Side-chain chemistry at a nanobody interface with an archaeal DUF835 protein

A surface that mixes charged groups with nonpolar ones poses a chemical problem: a binder must cover the nonpolar parts without leaving polar atoms stripped of water and unpartnered. The target here, an archaeal DUF835 domain-containing protein, presents such a surface across its helices and loops. The binder is a 122-residue nanobody. All structures and binding outcomes are computational estimates, and none has been measured.

Target sequence: MMQVILRQGNLYMLQGRDPSKLFNLCNNTKNQGGKILCITRIHPNQLKEEYGIPQDQTIWISQTVGSRNINPQNMGILTETVVRFLSTNVKSIVFLEGLEYLMAQNDFTKILKFINHVYEAVAINKSIMVFSMDPRAFSAREIAFLEKCAVAIDENDEVIIRMSD

Starting nanobody: EVQLQASGGGFVQPGGSLRLSCAASGATSNFYLMGWFRQAPGKEREFVSAIFVFLDNSHYYADSVKGRFTISRDNSKNTVYLQMNSLRAEDTATYYCAWRSKDSSDGGYDYWGQGTQVTVSS

Modelled complex:
């Protein structure tokens, strides 16, 4: 049995084909009293209905204009949004689904810049960020760059998030 | 020497259909992501759809076209298609196909077609 404990100050990439593991982890974590943010391609109504994640804790990656929506082509706004959330909510947890969708619309260099900024931000704010990704959507070179910032975990691992005082 | 040719555009009434094709010539064995983008006059280029080649043919759509457009490809012809149904005036644009290779230095789409015009008029 593979048990992985996610620790504050670190960025994790949850490798697998099915993003539902990320949403289940997000839902289970909301009951631990920490501030959470879930960023996803899935419409907030569906996320609430299927996974119990509150709409006020969700940001929708969408070209639709809205106060809680982020255009997938605007990596700068995504970066600012995540970093501000982390700095405003010490010991918080961010979940990101849809890295492949962002990659389809942005150069990997922009994706990597986003990852580097978040890597620093989680360390500074003693926070956790977990993003899901299917490793088959990335070249070996791209995965190697991501591994410099993010600790890989497998979708079949038992994942425990621990926030300490 | 890799060249992309987009075709299949034209005039169509609202509610109509068009099928765009993007054919590649040259050495294409190292391509793993193929996409469609569009640009209307005076607007920025926007993402329409993309398909991953080797990874269960995962495909994605912009929210504005989901359910109306279908991306597909034919490996034997090095061709990607965009079937556009239920067309609206807002779909009027020049449509570009783009391919990304594993050797792309910045990890972006490194080959672009010339584009094909789609006009949806009432």
């Amino acid at each position: 049995m593979m048990q992985v404990i996610l620790r504050q100050g670190n960025l994790y990439m949850l490798q697998g084909r099915d993003p539902s593991k990320l949403f289940n982890l997000c839902n289970n974590t909301k009951n631990q009293g920490g501030k959470i943010l879930c960023i996803t391609r899935i419409h907030p109504n569906q996320l609430k209905e299927e996974y119990g994640i509150p709409q006020d804790q969700t940001i929708w990656i969408s070209q639709t204009v809205g106060s809680r929506n982020i255009n997938p082509q605007n990596m700068g706004i995504l970066t600012e949004t995540v970093v501000r959330f982390l700095s405003t909510n010490v010991k918080s947890i961010v979940f990101l689904e849809g890295l492949e969708y962002l990659m389809a619309q942005n150069d990997f260099t922009k994706i990597l810049k986003f990852i580097n900024h978040v890597y620093e931000a989680v360390a500074i704010n003693k926070s956790i960020m977990v993003f899901s990704m299917d490793p088959r959507a990335f070249s070996a070179r791209e995965i190697a760059f991501l591994e410099k910032c993010a600790v890989a975990i497998d979708e079949n691992d038992e994942v425990i998030i621990r926030m300490s005082d | 020497e890799v060249q992309l040719q987009a075709s299949g555009g034209g005039f169509v009434q609202p509610g109509g259909s068009l099928r765009l094709s993007c054919a590649a010539s040259g050495a294409t064995s190292n391509f793993y992501l193929m996409g469609w983008f569009r640009q209307a006059p005076g607007k920025e280029r926007e993402f329409v759809s993309a398909i991953f080649v080797f990874l269960d043919n995962s495909h994605y759509y912009a929210d504005s076209v989901k359910g109306r457009f279908t991306i597909s490809r034919d490996n034997s012809k090095n061709t990607v298609y965009l079937q556009m149904n239920s067309l609206r005036a807002e779909d009027t644009a020049t449509y570009y196909c783009a391919w990304r290779s594993k050797d792309s230095s910045d990890g972006g789409y490194d080959y672009w077609g010339q584009g094909t015009q789609v006009t949806v008029s009432s």

Numbering runs sequentially along each chain and follows no antibody scheme. In the starting model, the binder's CDR1 meets target M103 and E142, CDR2 lies against target E100, R136 and A137, and CDR3 follows the target from M103 to T109. Framework residues also take part. Each design makes one swap in the incumbent, the best binder so far, and is compared with it.

With A50S in CDR2, the binder is predicted to bind the target far less readily. The original alanine only grazes target A104, and the serine variant yields no reliable model of the complex. A hydroxyl may be poorly tolerated beside the target's methyl group, although so light a contact does not explain so large a loss.

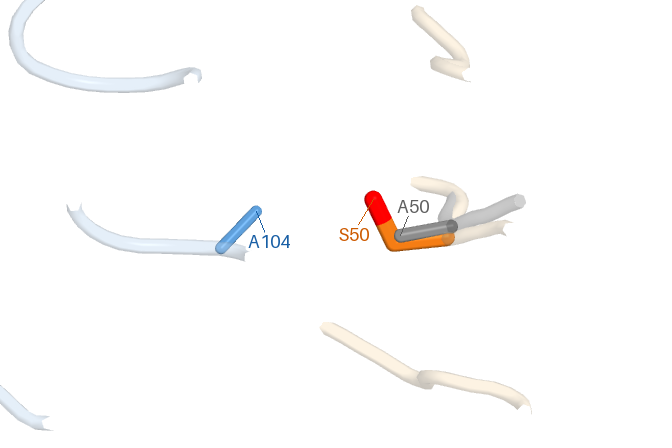
A50S beside target A104, with the old side chain in gray, the new one in orange and target residues in blue. In every panel, a dashed line is a polar contact in that particular model; the discussion ignores those that don't recur across predictions.

Once S104Y is in CDR3, predicted affinity is lower. The serine lightly brushes target R141, whereas with tyrosine the binder cannot be placed with confidence. The ring may be too bulky for this part of the loop.

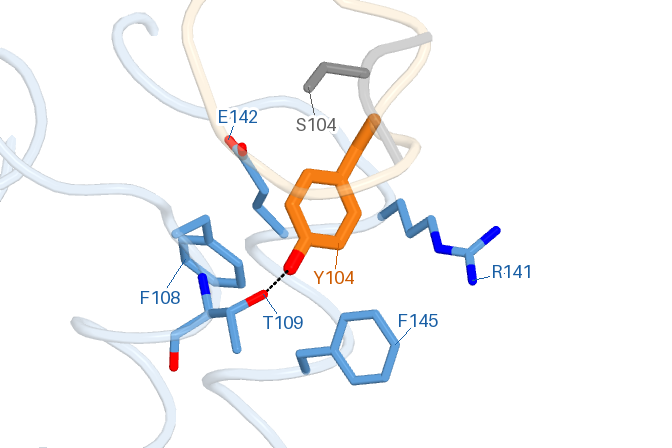
S104Y with target F108, T109, R141, E142 and F145.

For R100I, also in CDR3, the forecast is much worse binding. The binder's arginine lies against target M103 and hydrogen-bonds to its backbone. Isoleucine is shorter and has no side-chain donor, and no dependable binding mode emerges, suggesting that the arginine's reach and polar tip matter.

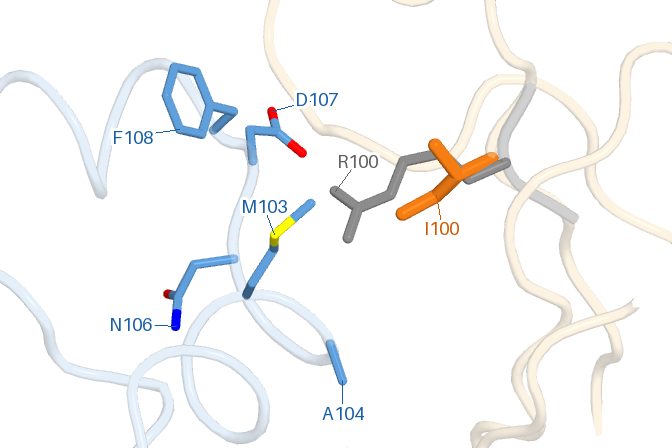
R100I laid onto the earlier design's pose, with target M103, A104, N106, D107 and F108.

The A50I variant, modelled with the target, appears a far weaker binder. The alanine's slight contact with target A104 gives way to an uncertain pose. Since both polar serine and bulky isoleucine fare badly, the position probably needs a side chain that is small as well as nonpolar.

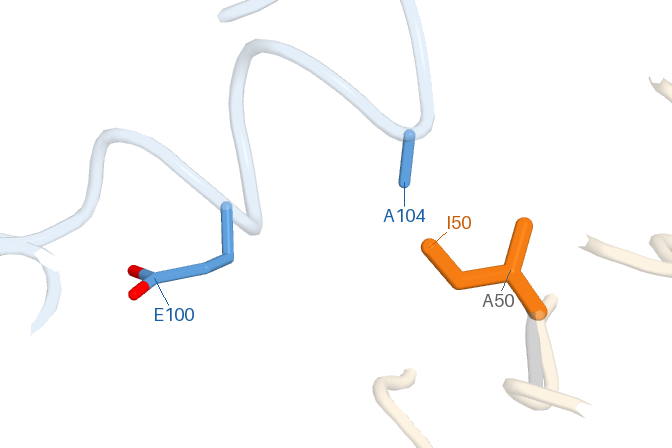
A50I laid onto the earlier design's pose, with target E100 and A104.

For Y109F in CDR3, the model expects binding to fall sharply. The tyrosine rests on target A104 and hydrogen-bonds to its backbone, while the phenylalanine variant finds no convincing placement. Only the hydroxyl is removed, which points to that hydrogen bond as an important anchor. The starting nanobody remains the incumbent.

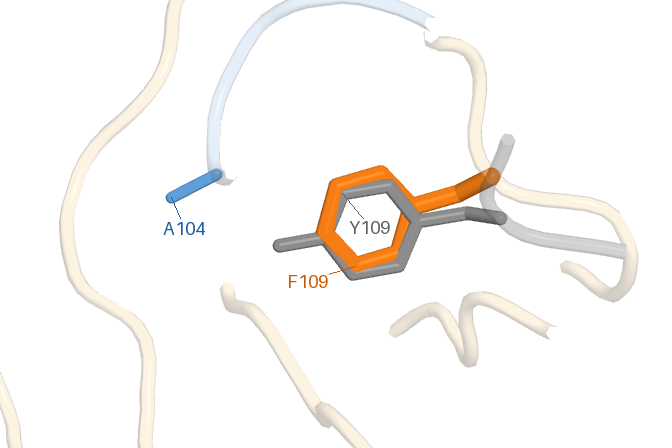
Y109F laid onto the earlier design's pose, with target A104.

Carrying F54E in CDR2, the binder is predicted to bind far more readily, and this design becomes the incumbent. The phenylalanine has no consistent target contact, whereas the glutamate lies against target R136 and hydrogen-bonds to it through its own backbone. Replacing an idle hydrophobic ring with an acid near an arginine plausibly helps, although no salt bridge between them is seen.

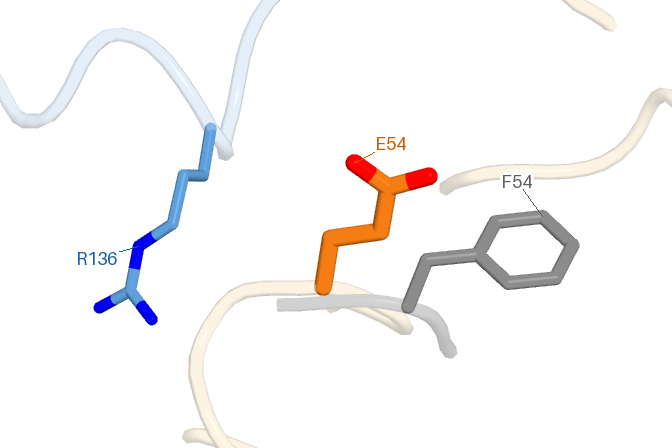
F54E beside target R136.

With S58G added to CDR2, computed affinity is higher, and F54E/S58G takes over as the incumbent. Neither serine nor glycine keeps any steady hold on the target, so contacts do not explain the gain. Glycine may permit a backbone conformation that suits the loop.

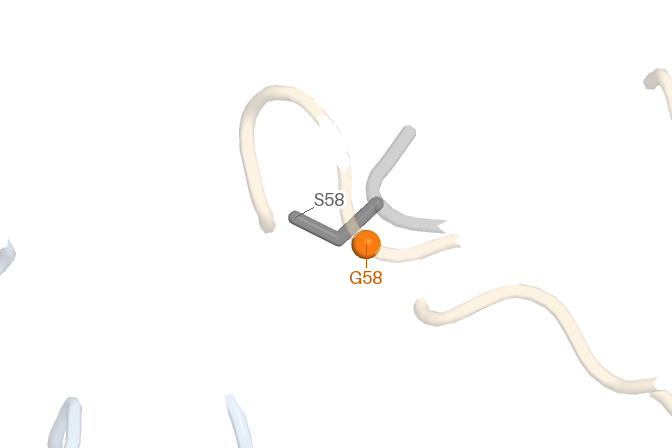
S58G, with no target residue close enough to be drawn.

The prediction for S105M in CDR3 is essentially no change, and the incumbent stays. Serine and methionine alike only skim target R141, so the longer side chain apparently finds nothing useful to cover.

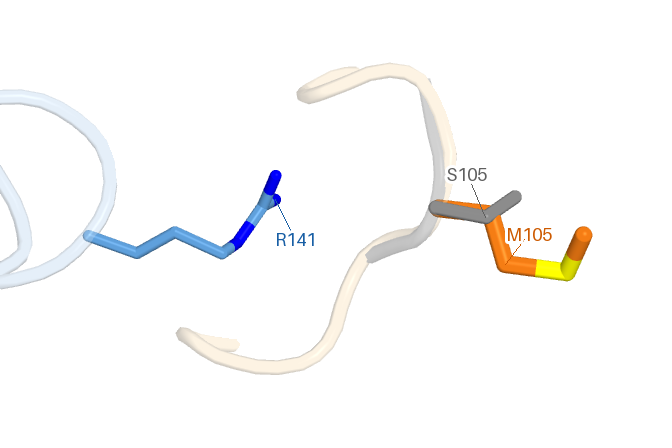
S105M beside target R141.

Modelled in complex, the F52I variant seems a weaker binder. This CDR2 phenylalanine covers target E100, M103 and A137, and isoleucine keeps E100 and A137 but loses M103. Binder L33 and E54 gain packing on target A104 and R136 respectively, while binder D56 loses its salt bridge to R136. A broad ring probably spans this patch better than a short, branched side chain.

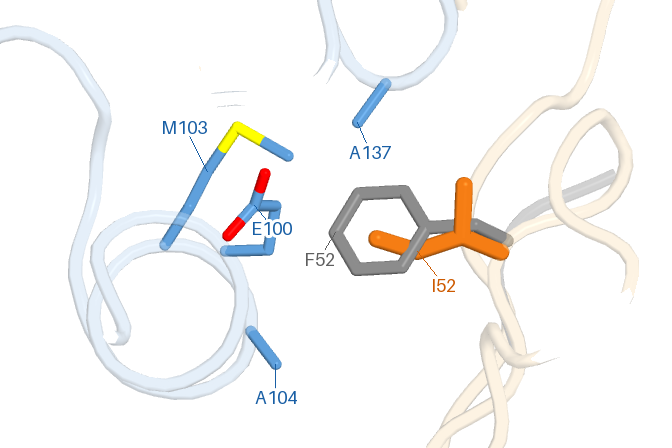
F52I with target E100, M103, A104 and A137.

For D56L in CDR2, binding is expected to hold, and the swap is not kept. The aspartate forms salt bridges with target R17 and R136. Leucine makes no lasting contact, and neighbouring binder L55 also loses its packing on R136 and A137. The contacts would suggest a loss, but these salt bridges may barely repay the cost of shedding water.

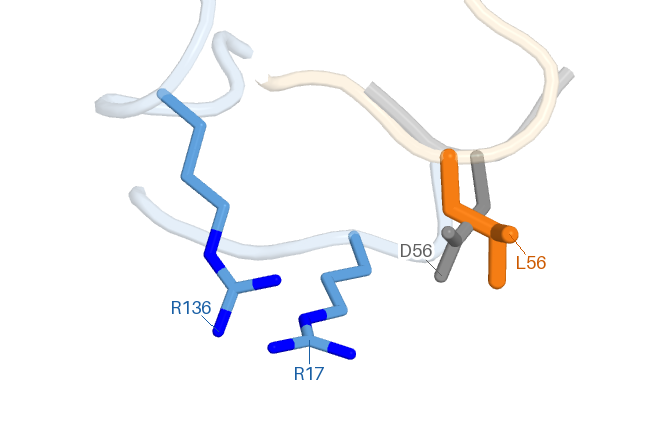
D56L with target R17 and R136.

Given G107V in CDR3, the binder is predicted to bind far less readily. The glycine makes a backbone-to-backbone hydrogen bond with target F108, which valine exchanges for packing on F108 and F145. Binder Y32, F52 and E54 gain packing, and binder D106 moves clear of the like charge on target D107. However, binder R100 and S104 lose their hydrogen bonds to target N106 and R141. The side chain seems to displace the loop, at a cost that the added packing cannot offset.

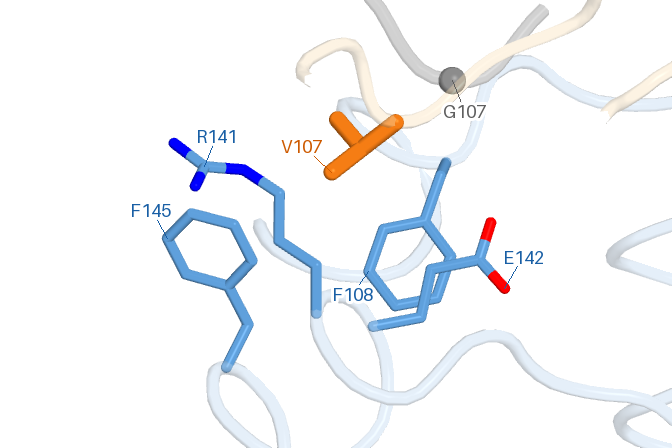
G107V with target F108, R141, E142 and F145.

Once S105R is in the sequence, predicted affinity is about the same, leaving the incumbent in place. Like serine, the arginine makes only glancing contact with target R141. Binder D106 gains a backbone hydrogen bond with target F108, while binder S104 loses its bond to R141. Taken with methionine, this suggests a permissive position.

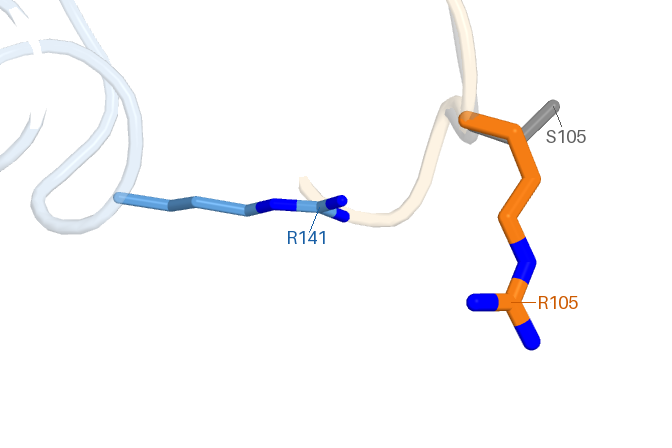
S105R beside target R141.

For L33E in CDR1, the likely result is much worse binding. The leucine sits at the edge of contact with target M103 and A104, and glutamate leaves the complex without a trustworthy pose. A carboxylate beside these nonpolar side chains would probably lose water without finding a partner.

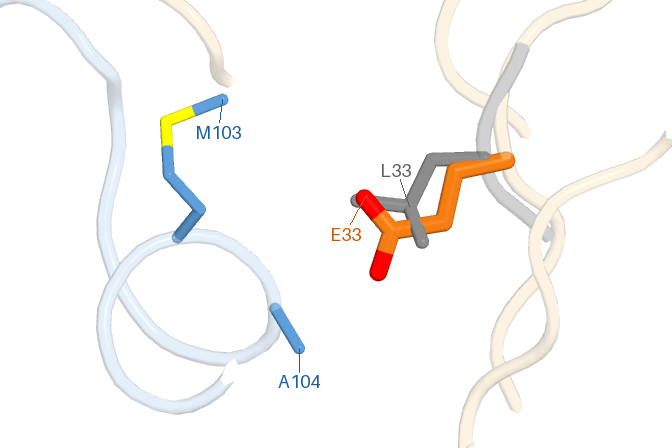
L33E laid onto the earlier design's pose, with target M103 and A104.

The F52Y variant, modelled with the target, seems no different as a binder and is not carried forward. Tyrosine preserves the phenylalanine's packing on target E100, M103 and A137 and adds a hydrogen bond to the E100 backbone. Set beside isoleucine, it suggests that the ring is what counts, with the hydroxyl bringing no net benefit.

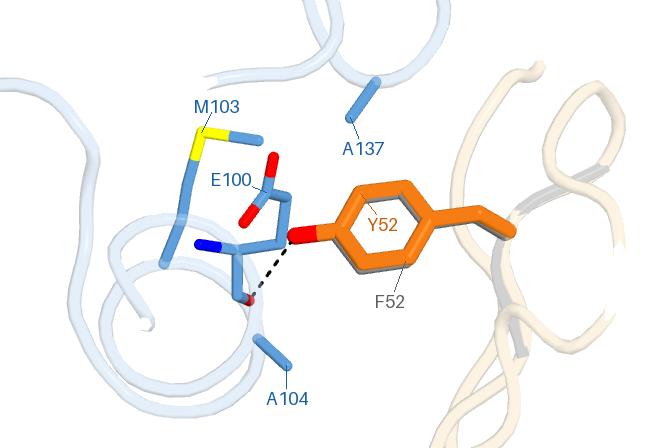
F52Y with target E100, M103, A104 and A137.

For S104G, the model expects binding to fall. Glycine retains the backbone hydrogen bond that the incumbent's serine makes to target R141. Binder Y32 and R100 gain packing on target F138 and M103 respectively, but binder D106 loses its backbone-to-backbone bond with target T109. Glycine may loosen a loop that tyrosine crowds, leaving serine the best fit of the three.

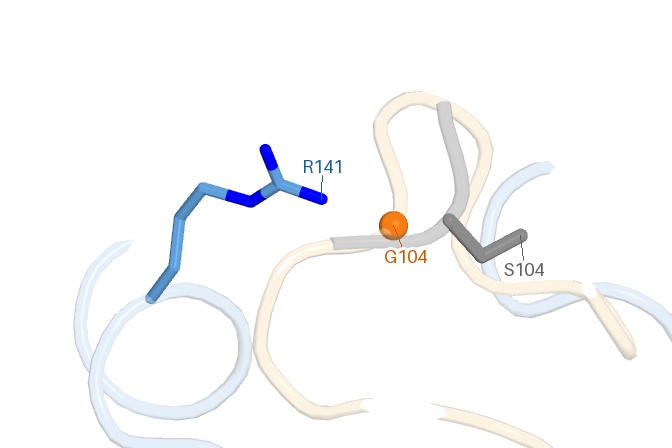
S104G beside target R141.

The best design overall is F54E/S58G, which has a confidently modelled interface and is predicted to bind far better than the starting nanobody.

Final sequence: EVQLQASGGGFVQPGGSLRLSCAASGATSNFYLMGWFRQAPGKEREFVSAIFVELDNGHYYADSVKGRFTISRDNSKNTVYLQMNSLRAEDTATYYCAWRSKDSSDGGYDYWGQGTQVTVSS

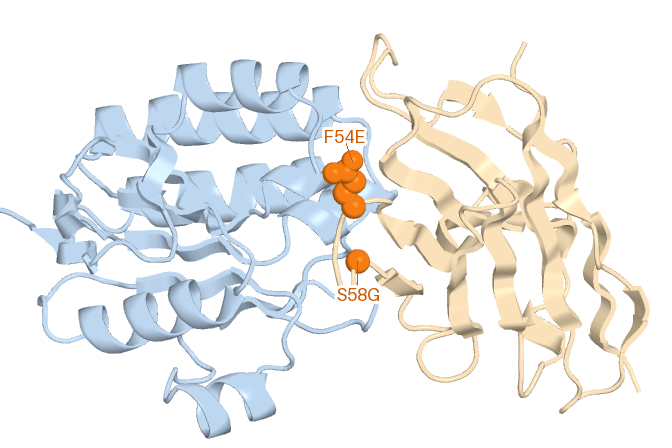
The whole final complex, with the target in pale blue, the binder in pale orange and the side chains that differ from the start as orange spheres.

The predictions favor a binder that covers target M103 and A104 with nonpolar surface while supplying hydrogen bonds to the nearby backbone. On the binder, this means arginine at 100, tyrosine at 109, an aromatic ring at 52, alanine at 50 and leucine at 33. CDR3 does best with serine at 104 and glycine at 107, which appear to preserve its backbone pairing with target F108 and T109. In CDR2, glutamate is favored at 54, beside target R136, and glycine at 58. Binder Y32, F47, L55, Y60 and D63 also contact the target but are untested, while positions 56 and 105 tolerate the swaps tried.

The changes to avoid, on these predictions, are charge at 33, added polarity or bulk at 50, loss of the ring at 52, bulk at 104 or 107, glycine at 104, and removal of the hydrogen-bond donors at 100 and 109.